# Mutations in an antibody Fv designed against a HicB-like antitoxin

The target was a HicB-like antitoxin of toxin-antitoxin system domain-containing protein.

Target sequence: MERTFNIIIEKGESGYYISEVIGLPGCHTQATTIDELINRTKEAILLYLEVNQEALYPTTQFLELQQIKVTA

Starting Fv, numbered sequentially within VH and VL: VH: EVQLVESGGGLVQPGGSLRLSCAASGFTLRSYRIHWVRQAPGKGLEWVAYINAQIDYIYYADSVKGRFTISADTSKNTAYLQMNSLRAEDTAVYYCARDYPTFTGGGLYYYGMAYWGQGTLVTVSS VL: DIQMTQSPSSLSASVGDRVTITCRASQSIIYELAWYQQKPGKAPKLLIYSASTLQSGVPSRFSGSRSGTDFTLTISSLQPEDFATYYCQQNANSPYTFGQGTKVEIK

In silico complex, binder last:
């Protein structure tokens, strides 16, 4: 059975693309291209779940990601 | 103990077909990237293809695309390289290798082929 | 595709020598580079991954470094068991290309 995960992709200072997996604290990876990053993120999720099997059963539901602007 | 054993090499005529096997033991093959790398006699290493069966991903080098098919049978813990339309330049020792990912508190960062089989020779000649 | 240009193609050295092998990537791979050692009739052995991290069980006389797209494998004091062919490989993006190899021979 498939499970969907939401990820955030950012570009770091060294030039790596970096992914973080929403709902899986500490599950992240990096790569030099988006295509490689997607594959590495899938691999990272699967390794994370082997160690943290409780994360297969989420207690929250994803609704949306918003960018919010504030003036400092 | 992690082991990879290639088999299925041999002598074949140009245009022929051959299927190589990579039997894995000591780990679950589907959880890792499994690569095929070849080395023609007296030449360097050439990357051929990889499969990660757990994420349904396969990639081929241009030199073999359309002629070679990589697959895995997870019930037999074995990867395969089906080689069709073989040419003289496909003559090589074929290795399978497991890519070495590590998971740290900071994520999955470290790749490298730390485990290799001993290779199987494919000779394509008329 | 990313091309890896390795130099020299061969070198001769004596036991105790410092040996330097270089590999240049055709585009940025940041730190996504591995080094392998191969002896005749044997499979390659991983020495270094992530450009500079020593694989477990590899002697500390081996080291790797990066300057931009130029990568260096250094053997600080060559030993008899180090006569072999060395390959770099980029693992930044498929196809994961190898350099053409550097044969290190006894002088």
């Amino acid at each position: 059975m498939e499970r969907t995960f939401n990820i955030i992709i950012e570009k770091g200072e060294s030039g790596y693309y970096i992914s973080e997996v929403i709902g899986l604290p500490g599950c992240h990876t990096q790569a030099t291209t988006i295509d490689e990053l997607i594959n590495r993120t899938k691999e990272a999720i699967l390794l994370y779940l082997e160690v943290n099997q409780e994360a297969l059963y989420p207690t929250t539901q994803f609704l949306e990601l918003q960018q919010i602007k504030v003036t400092a | 103990e992690v082991q990879l054993v290639e088999s299925g090499g041999g002598l074949v005529q140009p245009g022929g077909s051959l299927r190589l096997s990579c039997a894995a033991s000591g780990f679950t093959l589907r959880s890792y990237r499994i690569h095929w790398v070849r080395q023609a006699p007296g030449k360097g290493l050439e990357w051929v293809a990889y499969i990660n069966a757990q994420i349904d991903y396969i990639y081929y080098a241009d030199s073999v695309k359309g002629r070679f098919t990589i697959s895995a049978d997870t019930s037999k813990n074995t990867a395969y390289l089906q080689m069709n339309s073989l040419r003289a330049e496909d003559t090589a020792v074929y290795y399978c290798a497991r890519d070495y990912p590590t998971f740290t508190g900071g994520g999955l960062y470290y790749y490298g082929m730390a485990y290799w089989g001993q290779g199987t020779l494919v000779t394509v000649s008329s | 595709d990313i091309q890896m240009t390795q130099s020299p193609s061969s070198l001769s050295a004596s036991v105790g020598d410092r040996v330097t092998i270089t590999c240049r990537a055709s585009q940025s791979i940041i730190y996504e580079l591995a080094w392998y050692q191969q002896k005749p009739g044997k499979a390659p052995k991983l020495l270094i991954y992530s450009a500079s991290t020593l694989q477990s069980g590899v002697p500390s006389r081996f080291s790797g470094s990066r300057s931009g797209t130029d990568f260096t494998l250094t053997i600080s004091s060559l030993q008899p068991e180090d006569f072999a062919t060395y390959y770099c490989q980029q693992n930044a993006n498929s196809p994961y290309t190898f350099g053409q190899g550097t044969k290190v021979e006894i002088k």

All structures and binding effects described here were computed, not measured.

## VH Y57T and VL I30D

VH Y57T (CDR-H2) and VL I30D (CDR-L1) together gave a predicted loss in binding. VH T57 added a hydrogen bond to target N39, and VL D30 one to target Q30, but the isoleucine's contacts with target G15 and T32 disappeared. The polar bonds apparently did not repay the lost packing, and neither mutation was kept.

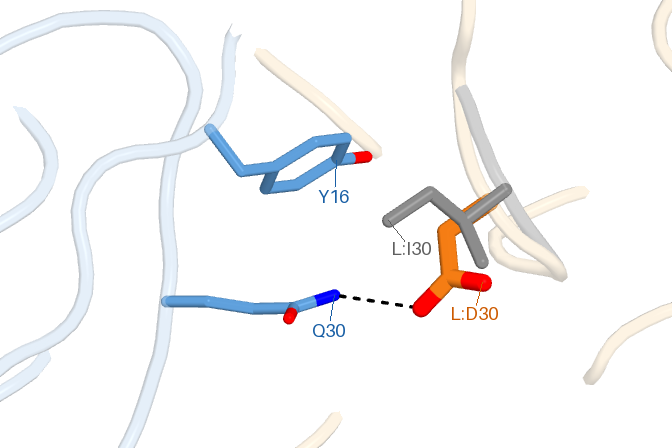
VL I30D beside target Y16 and Q30, with the old side chain in gray, the new in orange and target residues in blue. Here and below, any dashes link polar atoms that lie close in one sampled model; the text goes by what most predictions agree on, which may be fewer bonds.

## VH G106N and VL N93F

Carrying VH G106N (CDR-H3) and VL N93F (CDR-L3), the variant was predicted to bind much more weakly than the starting design. VH N106 lost the glycine's backbone hydrogen bond to target H28, while VL F93 exchanged a hydrogen bond to target T33 for packing against target T32. Either loss could have mattered, and both mutations were dropped.

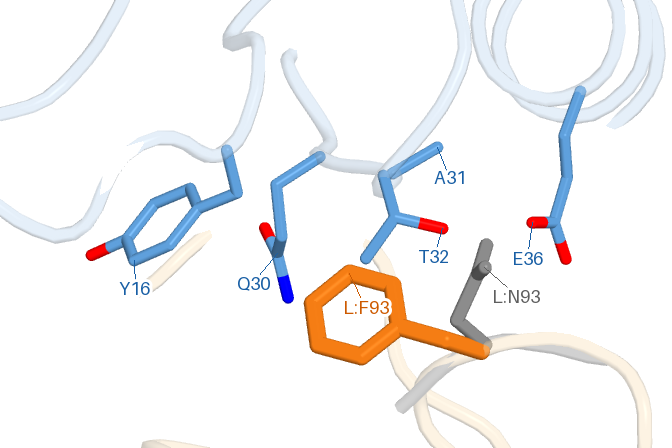
VL N93F with target Y16, Q30, T32 and E36.

## VH Y111R

Computationally, the variant carrying VH Y111R (CDR-H3) bound less favorably than the starting design and was discarded. The tyrosine had lain against target helix residues R40 and E43, hydrogen-bonding to the latter. Arginine made no lasting contact, perhaps because target R40 repelled it.

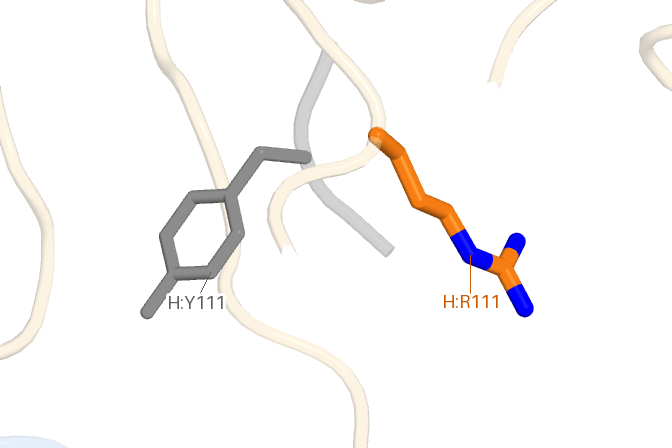
VH Y111R, with no target residue near enough to draw.

## VH Y57F and VH Y109W

VH Y57F with VH Y109W (CDR-H3) sharply reduced predicted binding, and neither was retained. VH F57 touched target N39 and K42. VH W109 stayed against target strand residues H28 and Q30 but lost the hydrogen bond to H28. Each mutation removed a tyrosine hydroxyl, and their effects could not be separated.

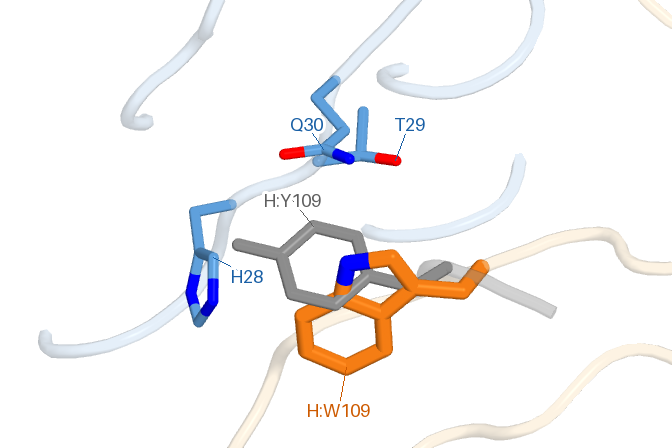
VH Y109W with target H28, T29 and Q30.

## VL E32D

The computed effect of VL E32D (CDR-L1) on binding was negative, so glutamate stayed. Aspartate preserved the hydrogen bond to target Y16 but lost the salt bridge to target R40. One methylene shorter, it probably could not span both partners.

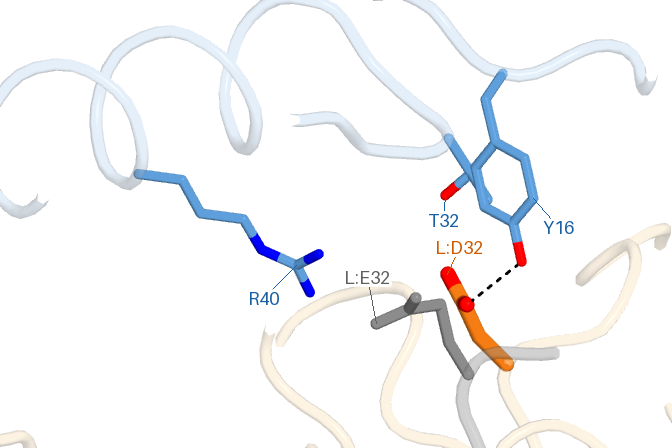
VL E32D with target Y16, T32 and R40.

## VH G106K and VH Y109F

Introducing VH G106K and VH Y109F gave much looser modelled binding, and both were set aside. VH K106 retained the backbone hydrogen bond to target H28. VH F109, lacking a hydroxyl, lost its hold on that histidine and only grazed target Q30. This again suggested a role for the hydroxyl, although replacing the flexible glycine may also have been costly.

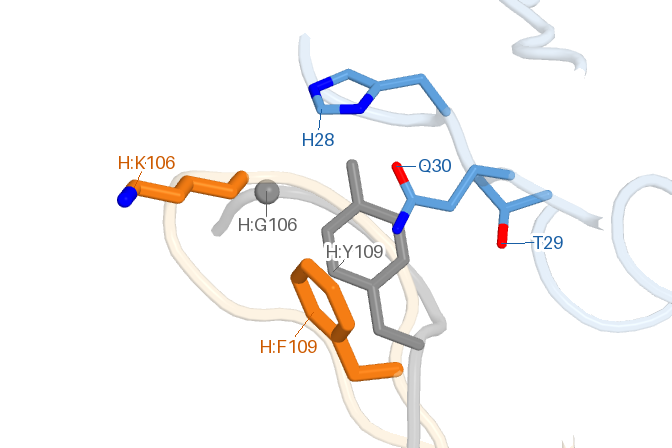
VH Y109F and VH G106K with target H28, T29 and Q30.

## VH S31R and VH Y57L

For VH S31R (CDR-H1) with VH Y57L, the predicted verdict was neutral, leaving the starting design in place. VH R31 formed a salt bridge with target E50, which serine had only brushed. VH L57 rested against target N39 as tyrosine had, suggesting that this contact did not require an aromatic ring.

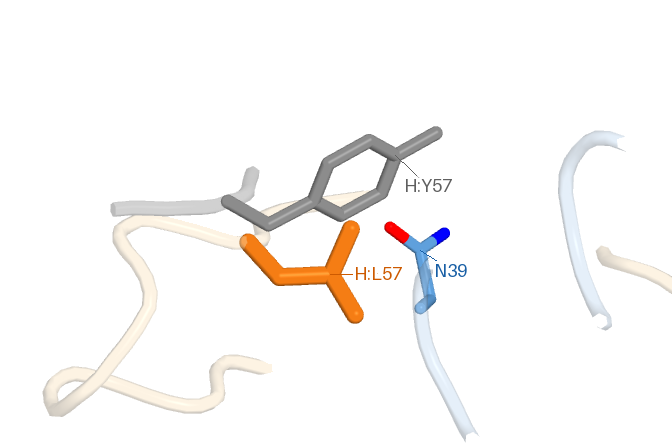
VH Y57L with target N39.

## VH G107R and VH Y111W

With VH G107R and VH Y111W in CDR-H3, the variant was expected to be a far weaker binder than the starting design and was discarded. VH R107 reached along target H28 and T29 and hydrogen-bonded to target Q30, where glycine had made only glancing contact. VH W111, however, lost the tyrosine's contacts with target R40 and E43. The loop may have accommodated the extra bulk poorly.

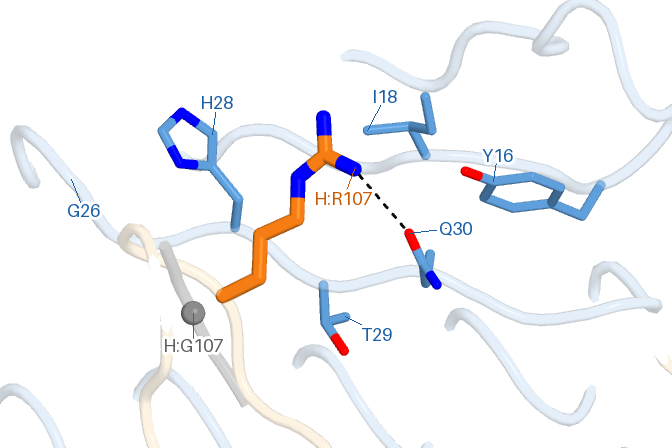
VH G107R with target G26, H28, T29 and Q30.

## VH Q54L and VH D99Q

In the calculation, the variant carrying VH Q54L (CDR-H2) and VH D99Q (CDR-H3) bound more favorably than the starting design and became the best design so far. VH Q54 had packed only against target L46, whereas leucine also covered target E43 and L47, plausibly suiting this largely nonpolar helix patch. Elsewhere, VH F103 gained contact with target A44, and VH Y111 lost its hydrogen bond to target E43. VH position 99 had no persistent target contact before or after, but could have contributed indirectly.

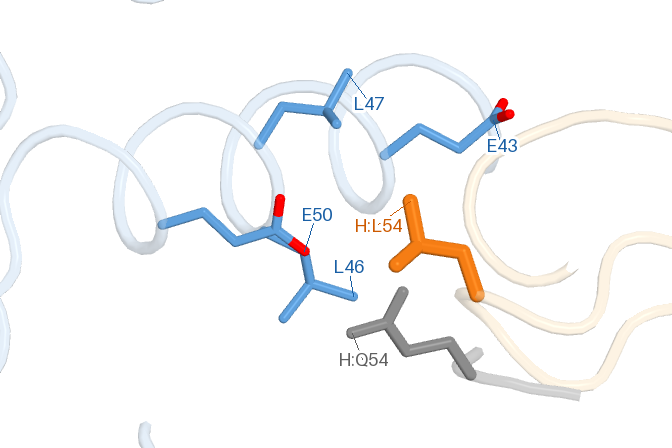
VH Q54L with target E43, L46, L47 and E50.

## VL A92G

In this binder, VL A92G (CDR-L3) reduced predicted binding and was not kept. Alanine's packing against target loop residue T32 gave way to a backbone hydrogen bond. Removing the methyl group probably sacrificed a close fit and may have loosened CDR-L3.

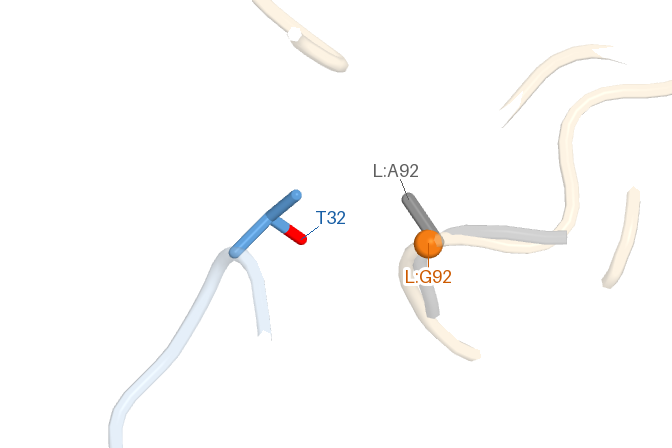
VL A92G with target T32.

## VH S31R and VH N52D

The modelled effect of VH S31R with VH N52D (CDR-H2) was neutral, and the pair was not adopted. VH R31 again paired with target E50. VH D52 remained against target E43 but replaced asparagine's hydrogen bond with a close approach of negative charges, ordinarily an unfavorable arrangement.

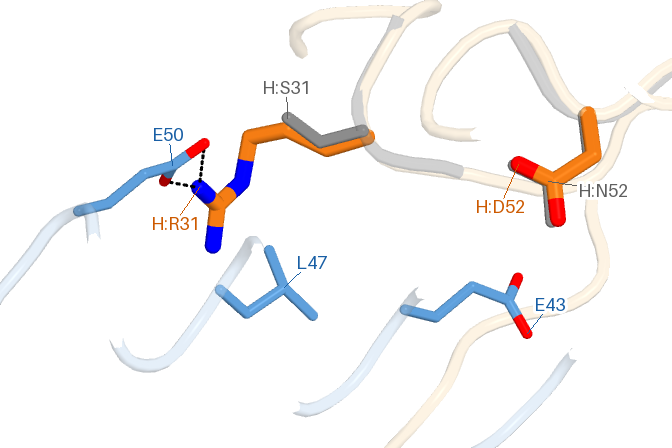
VH N52D and VH S31R with target E43, L47 and E50.

## VH S31R

When VH S31R was introduced alone, predicted binding held steady, so serine stayed. The salt bridge to target E50 formed without evident benefit, perhaps because desolvating the charges offset their attraction. By comparison, VH N52D also appeared to have been roughly neutral.

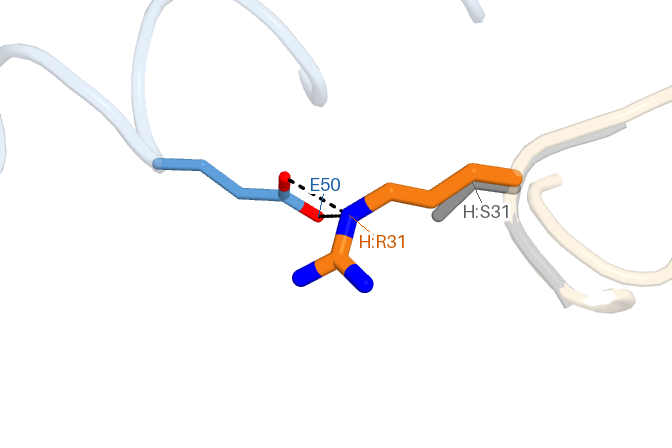
VH S31R with target E50.

## VH R33K

The predicted verdict on VH R33K (CDR-H1) was a large loss, and arginine was retained. It had formed salt bridges with target E36 and E43, whereas lysine reached only E36 and still sat near the positive target R40. The broad guanidinium group seemed necessary to engage both glutamates.

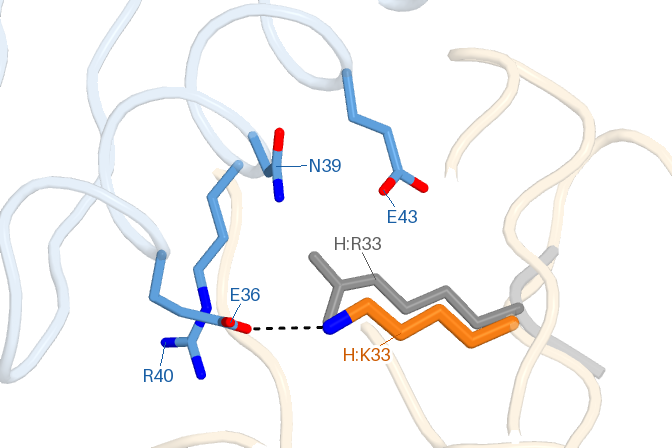
VH R33K with target E36, N39, R40 and E43.

## VH L108F and VH Y110F

Carrying VH L108F and VH Y110F in CDR-H3, the variant was predicted to be weaker than the best design so far and was dropped. VH F108 kept the backbone hydrogen bonds to target H28 and T29, but its packing shifted from target R40 and E43 toward L47 and Y48. VH F103 lost its contacts with target A44, L47 and Y48, possibly through crowding. VH F110 still lay against target R40 and E43 but could not supply tyrosine's hydrogen bond to E43.

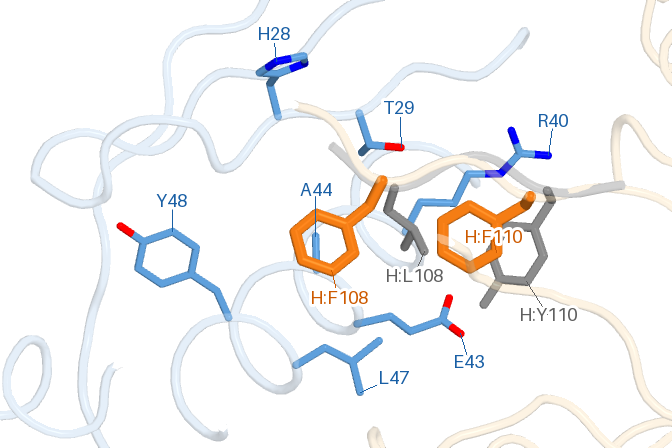
VH L108F and VH Y110F with target H28, R40, E43, L47 and Y48.

## VH N52D and VH P101Y

Computationally, the variant with VH N52D and VH P101Y (CDR-H3) bound more favorably than the best design so far, and both mutations were carried forward. VH Y101 settled against target L47, where proline had made no stable contact, while VH D52 again gave up the hydrogen bond to target E43. Since VH N52D had appeared neutral earlier, the new hydrophobic contact was the likelier cause, although VH P101Y was not tested alone.

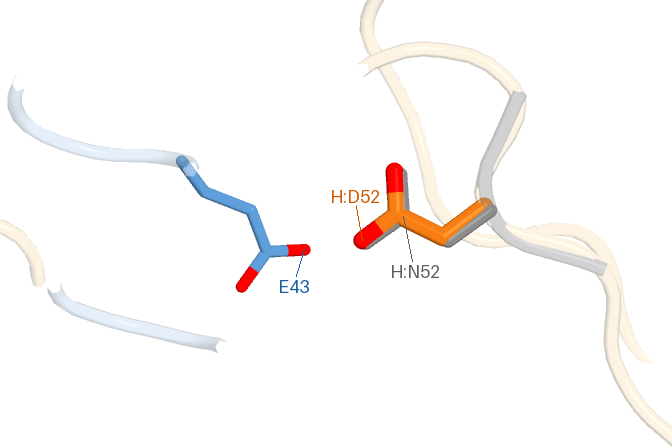
VH N52D with target E43.

## VL I30T

VL I30T greatly reduced modelled binding and was rejected. Isoleucine had covered target S14, G15, Y16 and T32. Threonine added a hydrogen bond to target Y16 but no longer reached S14 or G15, and VL E32 lost its own bond to that tyrosine. As with the VL I30D variant, this suggested a preference for a larger nonpolar side chain.

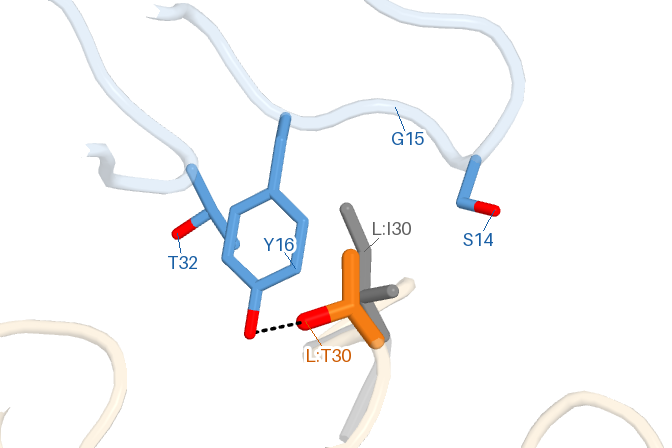
VL I30T with target S14, G15, Y16 and T32.

## VH L108F

The predicted effect of VH L108F alone was negative, so leucine stayed. Phenylalanine kept the existing contacts and added packing against target T29 and L47, but VH G106 and VH Y109 lost their hydrogen bonds to target H28. The larger ring probably made room for itself at its neighbors' expense.

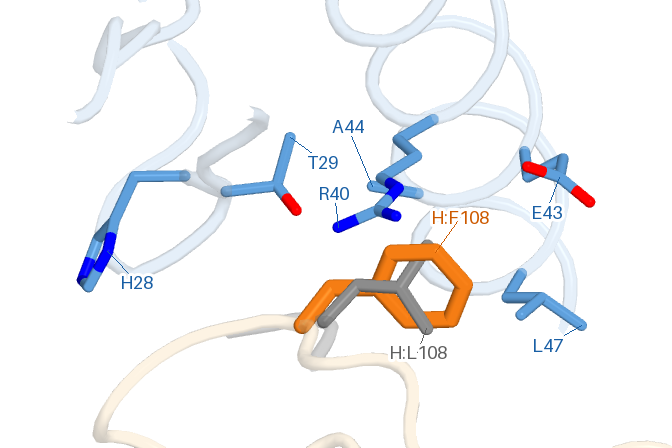
VH L108F with target H28, T29, R40, E43, A44 and L47.

## VH M113L

Introducing VH M113L (CDR-H3) gave tighter computed binding than the best design so far, and the mutation was kept. Neither methionine nor leucine consistently touched the target, so the contacts did not explain the gain.

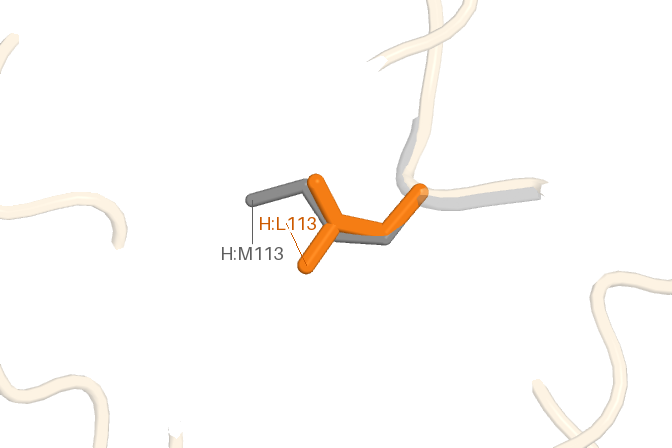
VH M113L, with no target residue near enough to draw.

## The design with VH N52D, Q54L, D99Q, P101Y and M113L

The overall best design combined these five VH mutations with an unchanged VL. It was predicted to bind far better than the starting design, with a confidently modelled interface.

Final Fv: VH: EVQLVESGGGLVQPGGSLRLSCAASGFTLRSYRIHWVRQAPGKGLEWVAYIDALIDYIYYADSVKGRFTISADTSKNTAYLQMNSLRAEDTAVYYCARQYYTFTGGGLYYYGLAYWGQGTLVTVSS VL: DIQMTQSPSSLSASVGDRVTITCRASQSIIYELAWYQQKPGKAPKLLIYSASTLQSGVPSRFSGSRSGTDFTLTISSLQPEDFATYYCQQNANSPYTFGQGTKVEIK

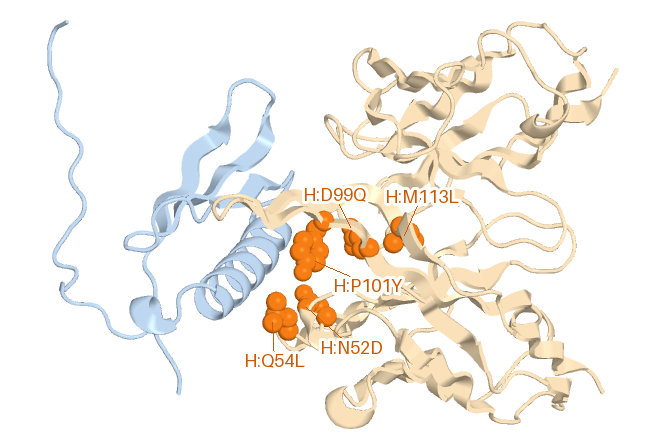
The final complex, with the target in pale blue, the binder in pale orange and the mutated side chains as orange spheres.

Along the target's helical face, the predictions favored charged side chains with sufficient reach: VH R33 to bridge target E36 and E43, and VL E32 to link target R40 with strand residue Y16. They also favored nonpolar coverage around target L46 and L47, supplied by VH L54, Y101 and F103, although the first two each arrived alongside another mutation.

At the target's strands and loops, the predictions favored preserving the CDR-H3 hydrogen bonds around target H28, with glycine at VH 106, leucine at VH 108 and tyrosine at VH 109. They likewise favored nonpolar packing by VL I30 and VL A92. Tyrosine at VH 111 and leucine at VH 113 were preferred where tested, although neither held a persistent target contact in the final model.

The predictions argued against shortening the side chains at VL 30, 32 and 92, substituting lysine at VH 33, or adding bulk across VH 106 to 111. An added hydrogen bond or salt bridge did not by itself improve predicted binding, and new contacts often came at the cost of established ones.